Design review of a minibinder against a ribonuclease P protein

The target was the protein component of ribonuclease P, the enzyme that trims the 5′ leader from precursor tRNAs, from an unclassified Candidatus Peregrinibacteria organism. The site was a stretch of helix, strand and loop where lysines and arginines surround exposed hydrophobic side chains. Structures and outcomes alike were computed, so every effect on binding is a judgment from a modelled interface, not a measurement.

Target sequence: MLKKIHRLTTKEVKRVLGRNRQFATAFFLVKFLVNRQKFSRFSILVSAKLDNRATQRNLIRRRAYEAIRRNWDKLNSTTDAILIAKRQIIGISYAEIEKDILNLFDKLEKETGRKSEISNS

Starting binder sequence: QTRREREIEEIEKVYSEEIAETFEAVLDILDDGERERILAKAEPILAEYRDNGEAFLNRFFRLLLQ

Modelled complex:
């Protein structure tokens, strides 16, 4: 499970919701802002409209957080990001969620940095 | 059918399933008092932004900062 310091509090979620940039992946609508922390923070939101069973919504959240945790070393941005699950996530394997999280990390990097020019020595 | 259920169904009908899902996902993180306040304002804001679901969501989300 992703550490608590890497998860957004409700207050932080409200701040991001009030003013943000966004993009979509196969399974998430992503709302984000660059932060002033030393690390990225995430929140996974899953509507009861997607699935009215709390156990299923919690499974989606746990899988997304686990994919983020396992691939933390591939995250090259420092953002506060809200991941809102899309209905296409229903019935999808952990491996497909993890693949999408890696794509999401790449998109966050593209939206927030210019890697080749920064790393020129 | 609750007020929450009616408002979510109306948002979906007017805009889309994605807009309705986004709205409800945010409602789910609020406490009961804040949720009640936001739901009380949903109908007037929906009337004002009837042709633009993203504008509706943005107006709603800015209320969370107040």
């Amino acid at each position: 499970m992703l550490k608590k310091i890497h998860r957004l509090t409700t207050k932080e979620v409200k701040r991001v919701l009030g003013r943000n940039r966004q993009f979509a992946t196969a399974f998430f609508l992503v709302k984000f802002l660059v932060n002033r922390q030393k690390f990225s923070r995430f929140s996974i939101l899953v509507s009861a409209k997607l699935d009215n069973r709390a156990t299923q919504r919690n499974l989606i959240r746990r899988r997304a957080y686990e994919a983020i945790r396992r691939n933390w070393d591939k995250l090259n941005s420092t953002t506060d990001a809200i991941l809102i699950a899309k209905r296409q996530i229903i019935g999808i394997s952990y491996a497909e969620i993890e693949k999408d999280i890696l794509n999401l990390f790449d998109k966050l990097e593209k939206e927030t940095g210019r890697k080749s020019e920064i790393s020129n020595s | 059918q609750t007020r929450r259920e009616r408002e979510i169904e109306e948002i979906e009908k007017v805009y889309s399933e994605e807009i309705a899902e986004t709205f409800e996902a945010v409602l789910d993180i609020l406490d009961d008092g804040e949720r009640e306040r936001i739901l009380a304002k949903a109908e007037p804001i929906l009337a004002e932004y009837r042709d633009n679901g993203e504008a509706f969501l943005n107006r709603f989300f800015r209320l969370l900062l107040q």

The binder was a 66-residue, four-helix protein that used helix 2 as its main contact surface. There, binder E24 hydrogen-bonded to target S47 and the backbone of target K49, with binder A20, E21 and A25 lying against the same segment. Binder V26 and F61 rested on target L17, binder I29 on target V13, and binder L64 and L65 on target K14 and G18. Binder E12, E17 and E34 formed salt bridges with target K49, R87 and K14, respectively.

All changes were made in the binder. Each mutant was built on and compared with the best design so far, called the current lead, which at first was the starting design.

Mutant 1. E12->D + A25->E + D28->Y seemed, in the model, to diminish affinity sharply, and the changes were dropped. Binder E12 in helix 1 had formed a salt bridge with target K49. In helix 2, A25 had sat against target S47, while D28 only grazed target V46 to A48. The mutant could not be placed reliably on the target, so its new contacts were unknown. A shorter acid may have struggled to reach the lysine, or the larger residues may have crowded helix 2.

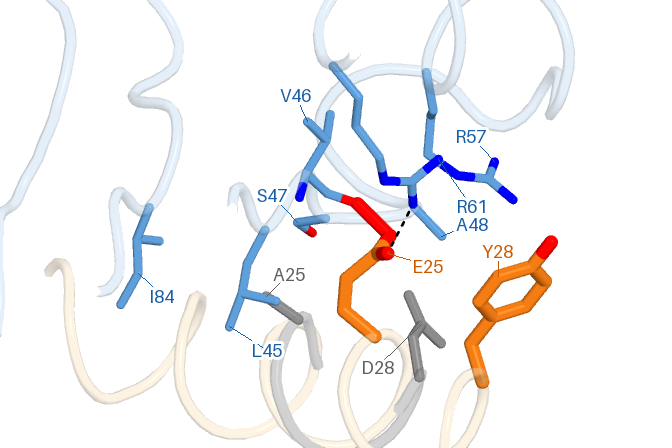
A25->E and D28->Y near target L45, V46, S47 and A48, with old side chains in gray, new ones in orange and target residues in blue. Throughout, dashed lines are the polar contacts of just the one model drawn; the description keeps to bonds found in a majority of the models.

Mutant 2. The E12->K + I29->V + F61->N variant's predicted binding fell far below that of the current lead, which was kept. No dependable bound structure emerged. Lysine put a positive charge where binder E12 had paired with target K49, valine shortened the side chain resting on target V13, and asparagine replaced the helix 4 aromatic ring that covered target L17. Charge repulsion and lost hydrophobic burial were both plausible causes, and this mutant could not separate them.

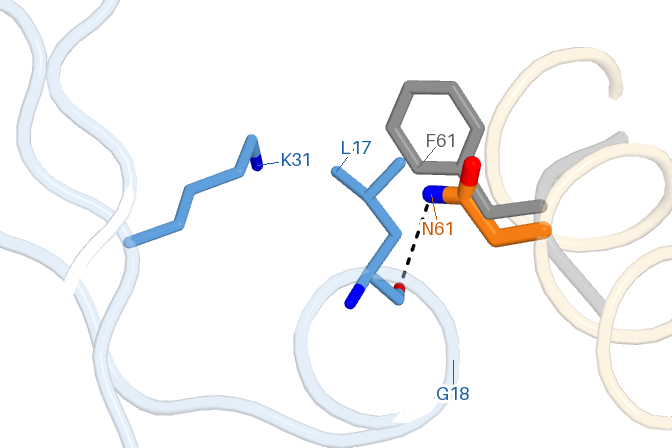
F61->N beside target L17, G18 and K31.

Mutant 3. On this prediction, E18->M + E24->H + E34->D would make binding much weaker, so none was retained. Binder E18 had hardly reached target L29, but E24 had hydrogen-bonded to target S47 and the K49 backbone, and E34 in helix 3 had paired with target K14. The model did not settle on a binding mode. Histidine may have been a poor substitute for a carboxylate against that loop, though the other changes could also have contributed.

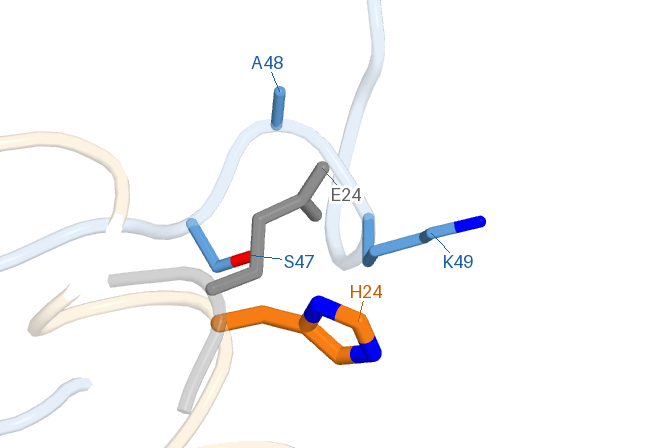
E24->H beside target S47, A48 and K49.

Mutant 4. V26->I appeared to cut predicted affinity severely and was discarded. Binder V26, in helix 2, had lain against target L17, and with isoleucine the complex could no longer be modelled with confidence. The change added just one methylene group and kept the side chain hydrophobic and branched. The likeliest reading was that this position had very little spare room, so that even a conservative enlargement disturbed the fit.

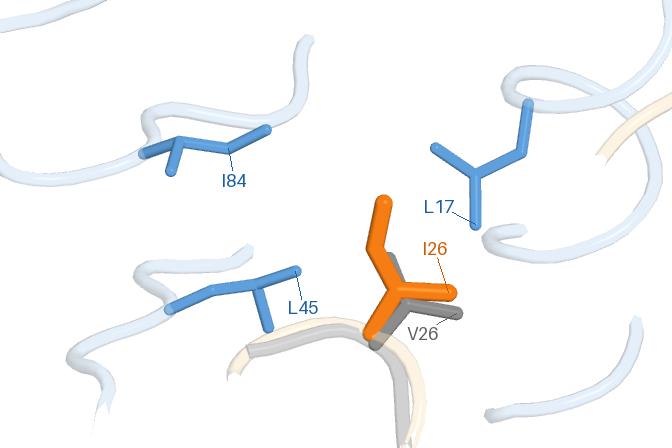
V26->I among target L17, L45 and I84.

Mutant 5. The E24->D variant's computed binding outperformed the current lead, and it became the new lead. Glutamate had hydrogen-bonded to target S47 and the backbone of target K49 while resting on target A48. Aspartate kept the bond to S47, lay against that serine, and took its backbone hydrogen bond from A48 instead. Elsewhere, binder I8 came to rest on target K49 and binder L65 on target K14, while binder E12 stopped packing against K49 but kept its salt bridge. The shorter, less flexible acid probably suited the loop better and let the binder seat a little differently.

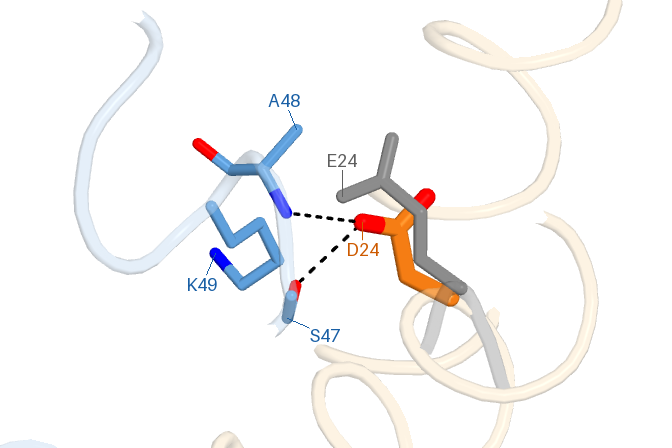
E24->D beside target S47, A48 and K49.

Mutant 6. According to the prediction, I8->V would make binding essentially no different, and the lead kept I8. Both isoleucine and valine at this helix 1 position lay against target K49. A lysine's hydrocarbon stem can accept a hydrophobic neighbour, and the smaller side chain apparently served as well as the larger.

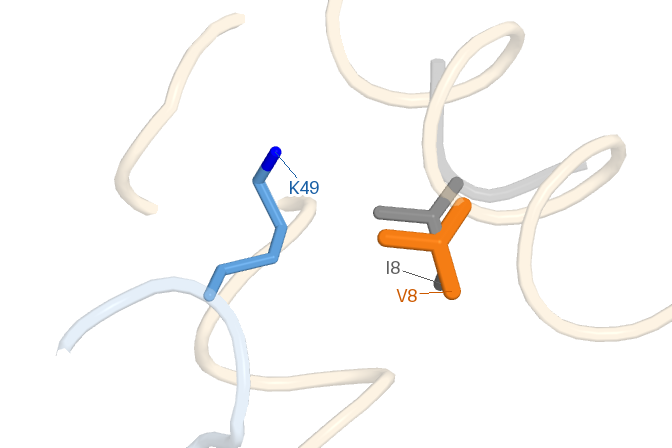
I8->V beside target K49.

Mutant 7. A25->H + F61->I + L65->Q seemed to lower modelled affinity greatly, and the lead stood. In the lead, binder A25 fitted against target L45 and S47, F61 against target L17 and K31, and L65 against target K14. The mutant had no trustworthy placement. A histidine ring may have been too large for the alanine's space, and isoleucine may have covered less than phenylalanine did, but neither idea was tested alone.

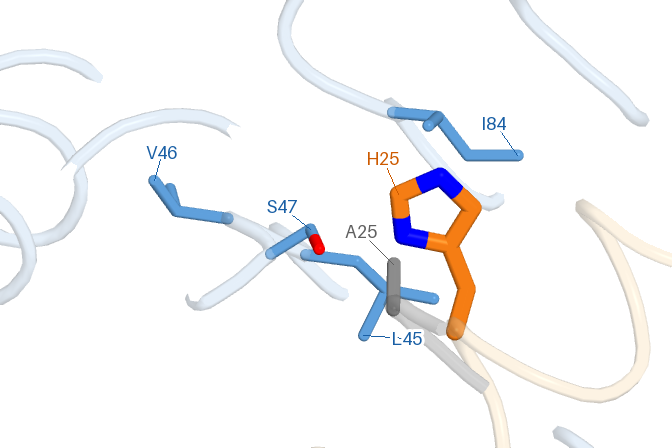
A25->H beside target L45, V46, S47 and I84.

Mutant 8. The E21->S + A25->Y + L30->Q variant's predicted binding badly underperformed the current lead, and it was set aside. Binder E21 had lain along target K49 and L50 and formed a salt bridge with target R87, which serine could not reproduce. Tyrosine put a large ring where A25 met target L45 and S47. Binder L30, in the loop after helix 2, had only brushed target K14. With no reliable complex to inspect, the lost charge and the added bulk were the leading suspects.

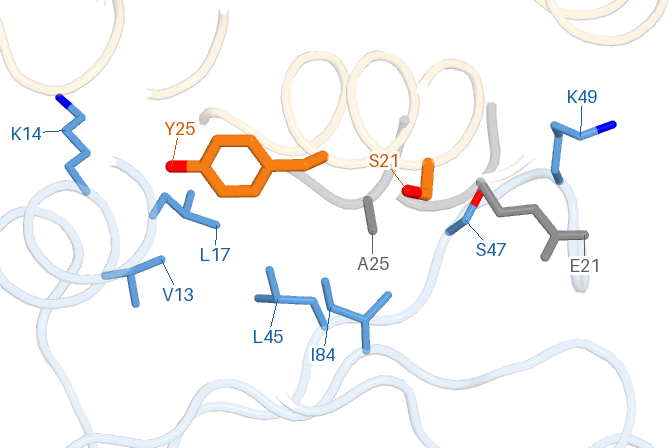
A25->Y and E21->S laid onto the earlier design's pose, near target L17, L45, S47 and K49.

Mutant 9. In the calculation, R62->Q would leave binding about as strong as before, and it was not adopted at this step. Binder R62, in helix 4, had made only glancing contact with target G18, whereas glutamine hydrogen-bonded to that glycine's backbone. The new bond brought no evident benefit, perhaps because a polar group at the edge of an interface bonds about as well with water.

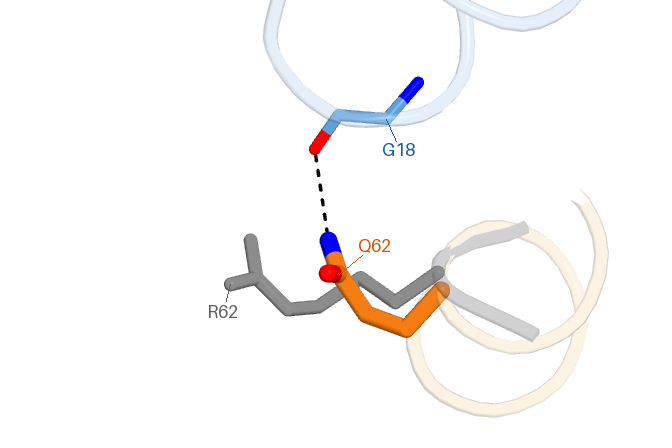
R62->Q beside target G18.

Mutant 10. L30->D seemed to diminish computed affinity drastically and was rejected. Binder L30 had scarcely met target K14, and although an acid near a lysine might look favorable, the model found no convincing bound arrangement. So slight a contact did not explain the result. The leucine may have supported the binder's own structure between helices 2 and 3, a job for which a charged side chain is poorly suited.

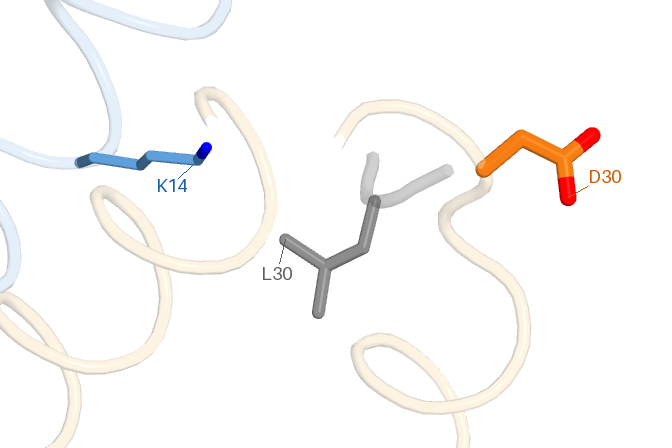
L30->D laid onto the earlier design's pose, beside target K14.

Mutant 11. The D24->S + A25->Y + R62->H variant's modelled binding trailed the current lead by a wide margin, so the lead was unchanged. Serine removed the carboxylate that had bonded to target S47 and the A48 backbone, tyrosine again replaced the alanine against target L45 and S47, and histidine took a position only marginally in touch with target G18. The binder's placement was too uncertain to read. The neighbouring changes at 24 and 25 were the likelier causes, since both altered close contacts with the same target segment.

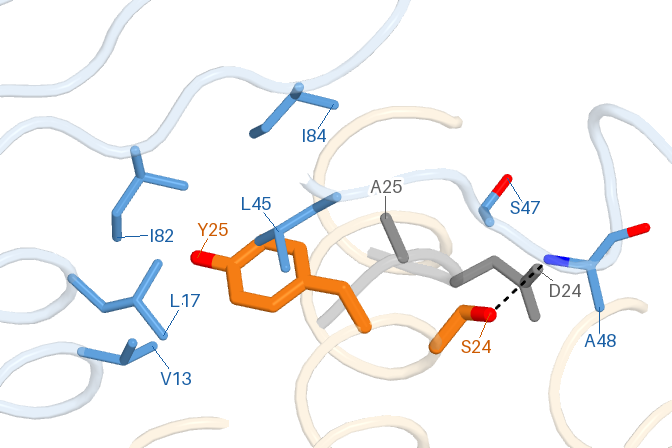
A25->Y and D24->S near target L17, L45, S47 and A48.

Mutant 12. On this prediction, E17->V + F61->Q + L65->Y would weaken binding substantially, and the changes were not kept. Valine lost the salt bridge that binder E17 had made with target R87 and only skimmed that residue and target K49. Binder Q61 still lay on target L17 and hydrogen-bonded to target K31, while Y65 moved from target K14 to target R15 and G18. Binder L64 also lost contact with K14, and binder D24 gained a bond to the K49 backbone. The new hydrogen bonds may have been poor compensation for the aromatic ring on L17 and the packing around K14, though no single change could be blamed.

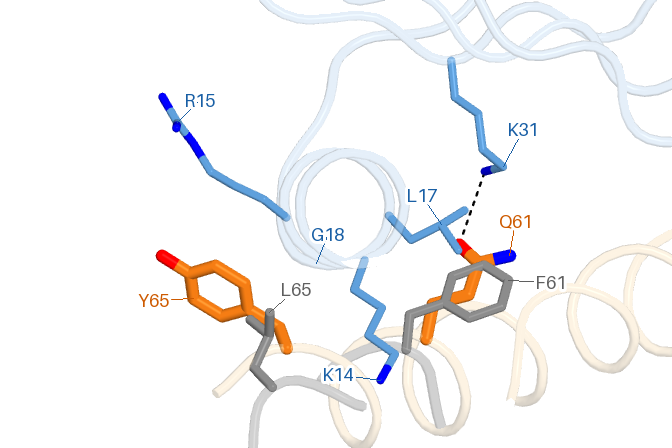
F61->Q and L65->Y near target K14, R15, L17, G18 and K31.

Mutant 13. E12->F + E17->S + R62->E appeared to reduce predicted affinity steeply, leaving the lead in place. The first two changes removed the acids that had paired with target K49 and R87, and the third reversed a charge at the fringe near target G18. No credible complex resulted. Giving up both acids while exposing a phenylalanine may have been too costly against this basic surface, but that did not show either salt bridge to be essential.

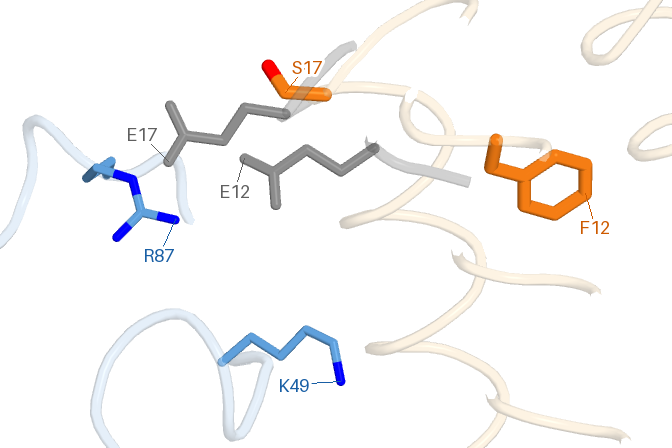
E17->S and E12->F near target K49 and R87.

Mutant 14. The E21->Q + I29->V + E34->D variant's computed binding was far poorer than the current lead's, and it was dropped. Binder Q21 still lay along target K49 and L50 but lacked the salt bridge to target R87. Binder V29 touched target L45 rather than V13, and D34 kept the salt bridge with target K14. That lysine gained contact with binder L30 and lost it with L65. The changes were chemically mild, which suggested that the charge at 21 or the side-chain length at 29 or 34 mattered.

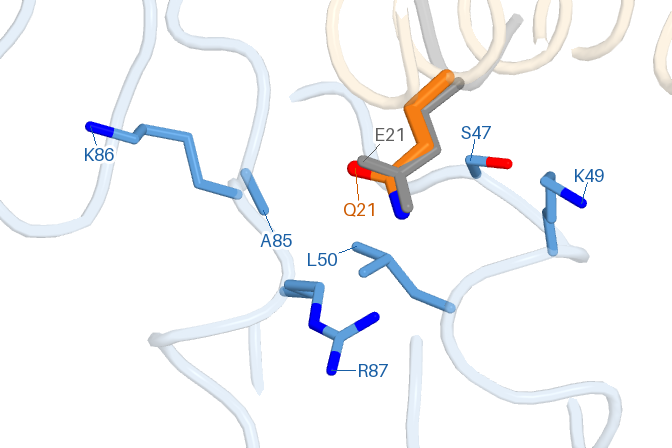
E21->Q near target S47, K49, L50 and R87.

Mutant 15. By the model's estimate, T22->E + R62->Q + L65->A would make binding stronger, and all three entered the new lead. Binder T22, in helix 2, had barely reached target L29, K31 and I84. Glutamate lay against L29 and I84 and formed a salt bridge with K31, using both its hydrocarbon stem and its charged tip. Binder Q62 remained marginal at target G18, A65 gave up the leucine's packing on target K14, and binder L64 lost that contact too. Since R62->Q had been neutral alone and L65->A reduced contact, T22->E was the most plausible source of the gain, although it was not isolated.

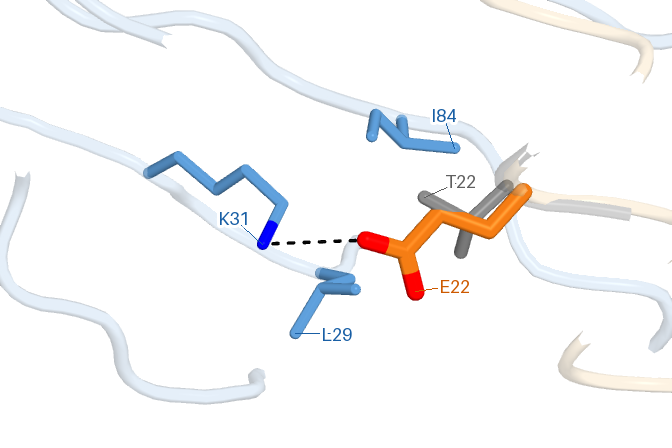
T22->E beside target L29, K31 and I84.

Mutant 16. E22->D seemed to diminish modelled affinity heavily, so E22 stayed. Aspartate lost the salt bridge with target K31 and only grazed target L29 and I84. Binder F61 picked up contact with K31, evidently without making up the difference. The charge was unchanged, so reach was the probable explanation. The same shortening that had helped at position 24 appeared here to leave the carboxylate short of its partner.

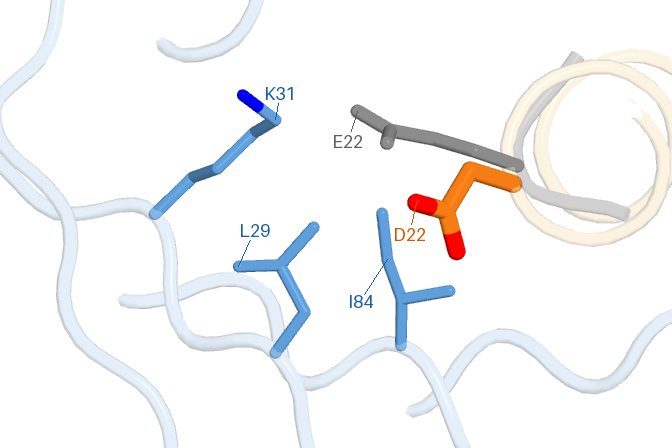
E22->D beside target L29, K31 and I84.

Mutant 17. The E34->I variant's predicted binding greatly underperformed the current lead, and the change was discarded. Binder E34 had formed a salt bridge with target K14, whereas isoleucine made no consistent contact with the target. Binder I29 also lost its packing against target T10. This single change suggested that the helix 3 acid helped hold that end of the interface against the target's helix.

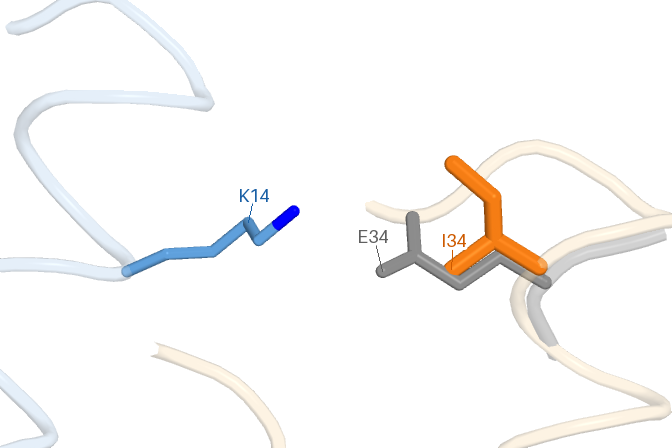
E34->I beside target K14.

Mutant 18. On this prediction, E22->L + A25->N + F61->L would leave binding far weaker, and the lead was retained. Leucine at 22 could offer hydrophobic surface to target L29 and I84 but no charge to target K31. Asparagine enlarged the residue against target L45 and S47, and leucine at 61 removed the ring from target L17. The binding mode was unresolved, so all three remained possible causes.

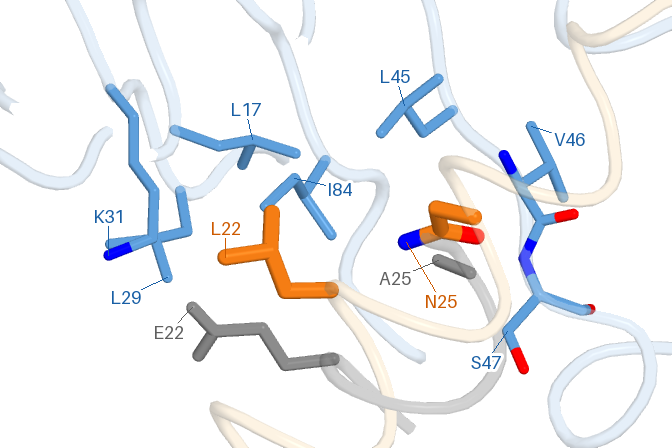
A25->N and E22->L near target L29, K31, L45, S47 and I84.

Mutant 19. E7->L + I8->V + E17->R seemed to enhance predicted affinity, and the mutant became the lead. Binder position 7 had no persistent target contact before or after, and V8 rested on target K49 as I8 had. Binder R17 still lay against target R87, but a close pair of positive charges replaced the salt bridge. Elsewhere, binder V26 gained contact with target L45, L64 regained target K14, and E22 lost target I84. The contacts did not clearly explain the gain. Arginines can stack despite their charge, and the binder may have seated better overall, but no single change could be credited.

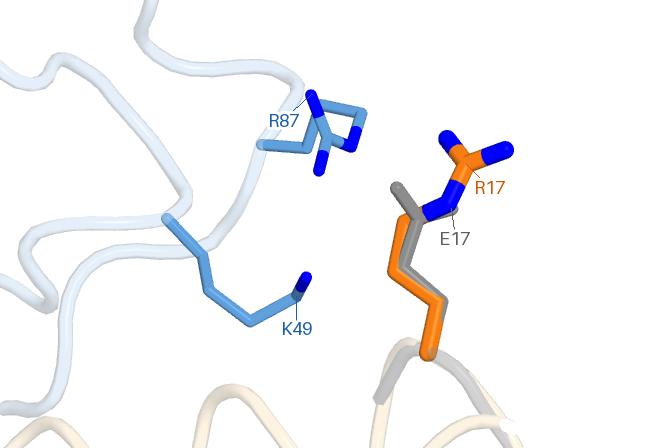
E17->R near target K49 and R87.

The best design overall was mutant 19, which carried E7->L + I8->V + E17->R + T22->E + E24->D + R62->Q + L65->A. Its interface was modelled with confidence, and its predicted binding was far stronger than that of the starting design.

Final binder sequence: QTRRERLVEEIEKVYSREIAEEFDAVLDILDDGERERILAKAEPILAEYRDNGEAFLNRFFQLLAQ

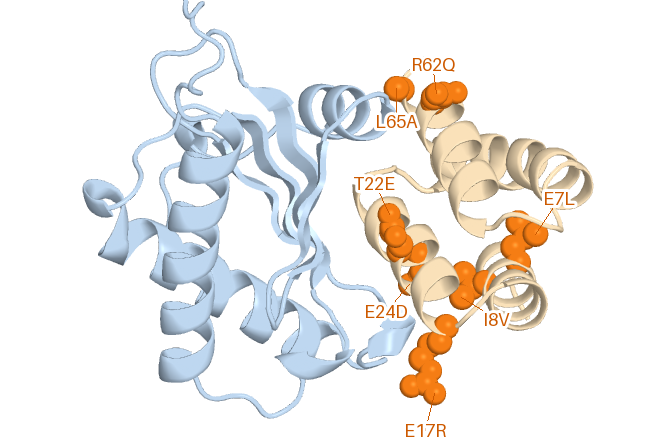
The whole final complex, with the target in pale blue, the binder in pale orange and the side chains that differ from the start as orange spheres.

The predictions favored a closely fitted helix 2 with acids of the right length. The clearest preferences, each backed by a single change, were aspartate at binder 24 for target S47 and the A48 backbone, glutamate at 22 for target K31, and an acid at 34 for target K14. Glutamates at 21 and 12, facing target R87 and K49, also persisted, although they were only ever changed alongside other positions.

For packing, the predictions favored valine at binder 26 against target L17 and L45, alanine at 25 against target L45 and S47, isoleucine at 29 against target T10 and V13, and phenylalanine at 61 against target L17. Only position 26 among these was tested alone, but every mutant that enlarged A25 or replaced I29 or F61 fared much worse. Binder positions 8, 62 and 65 had more latitude, and position 17 did not require an acid.

The changes the predictions argued against were added bulk at binder 25 or 26, a shorter acid at 22, loss of the charge at 34, and an acid in place of L30, even though that leucine hardly touched the target.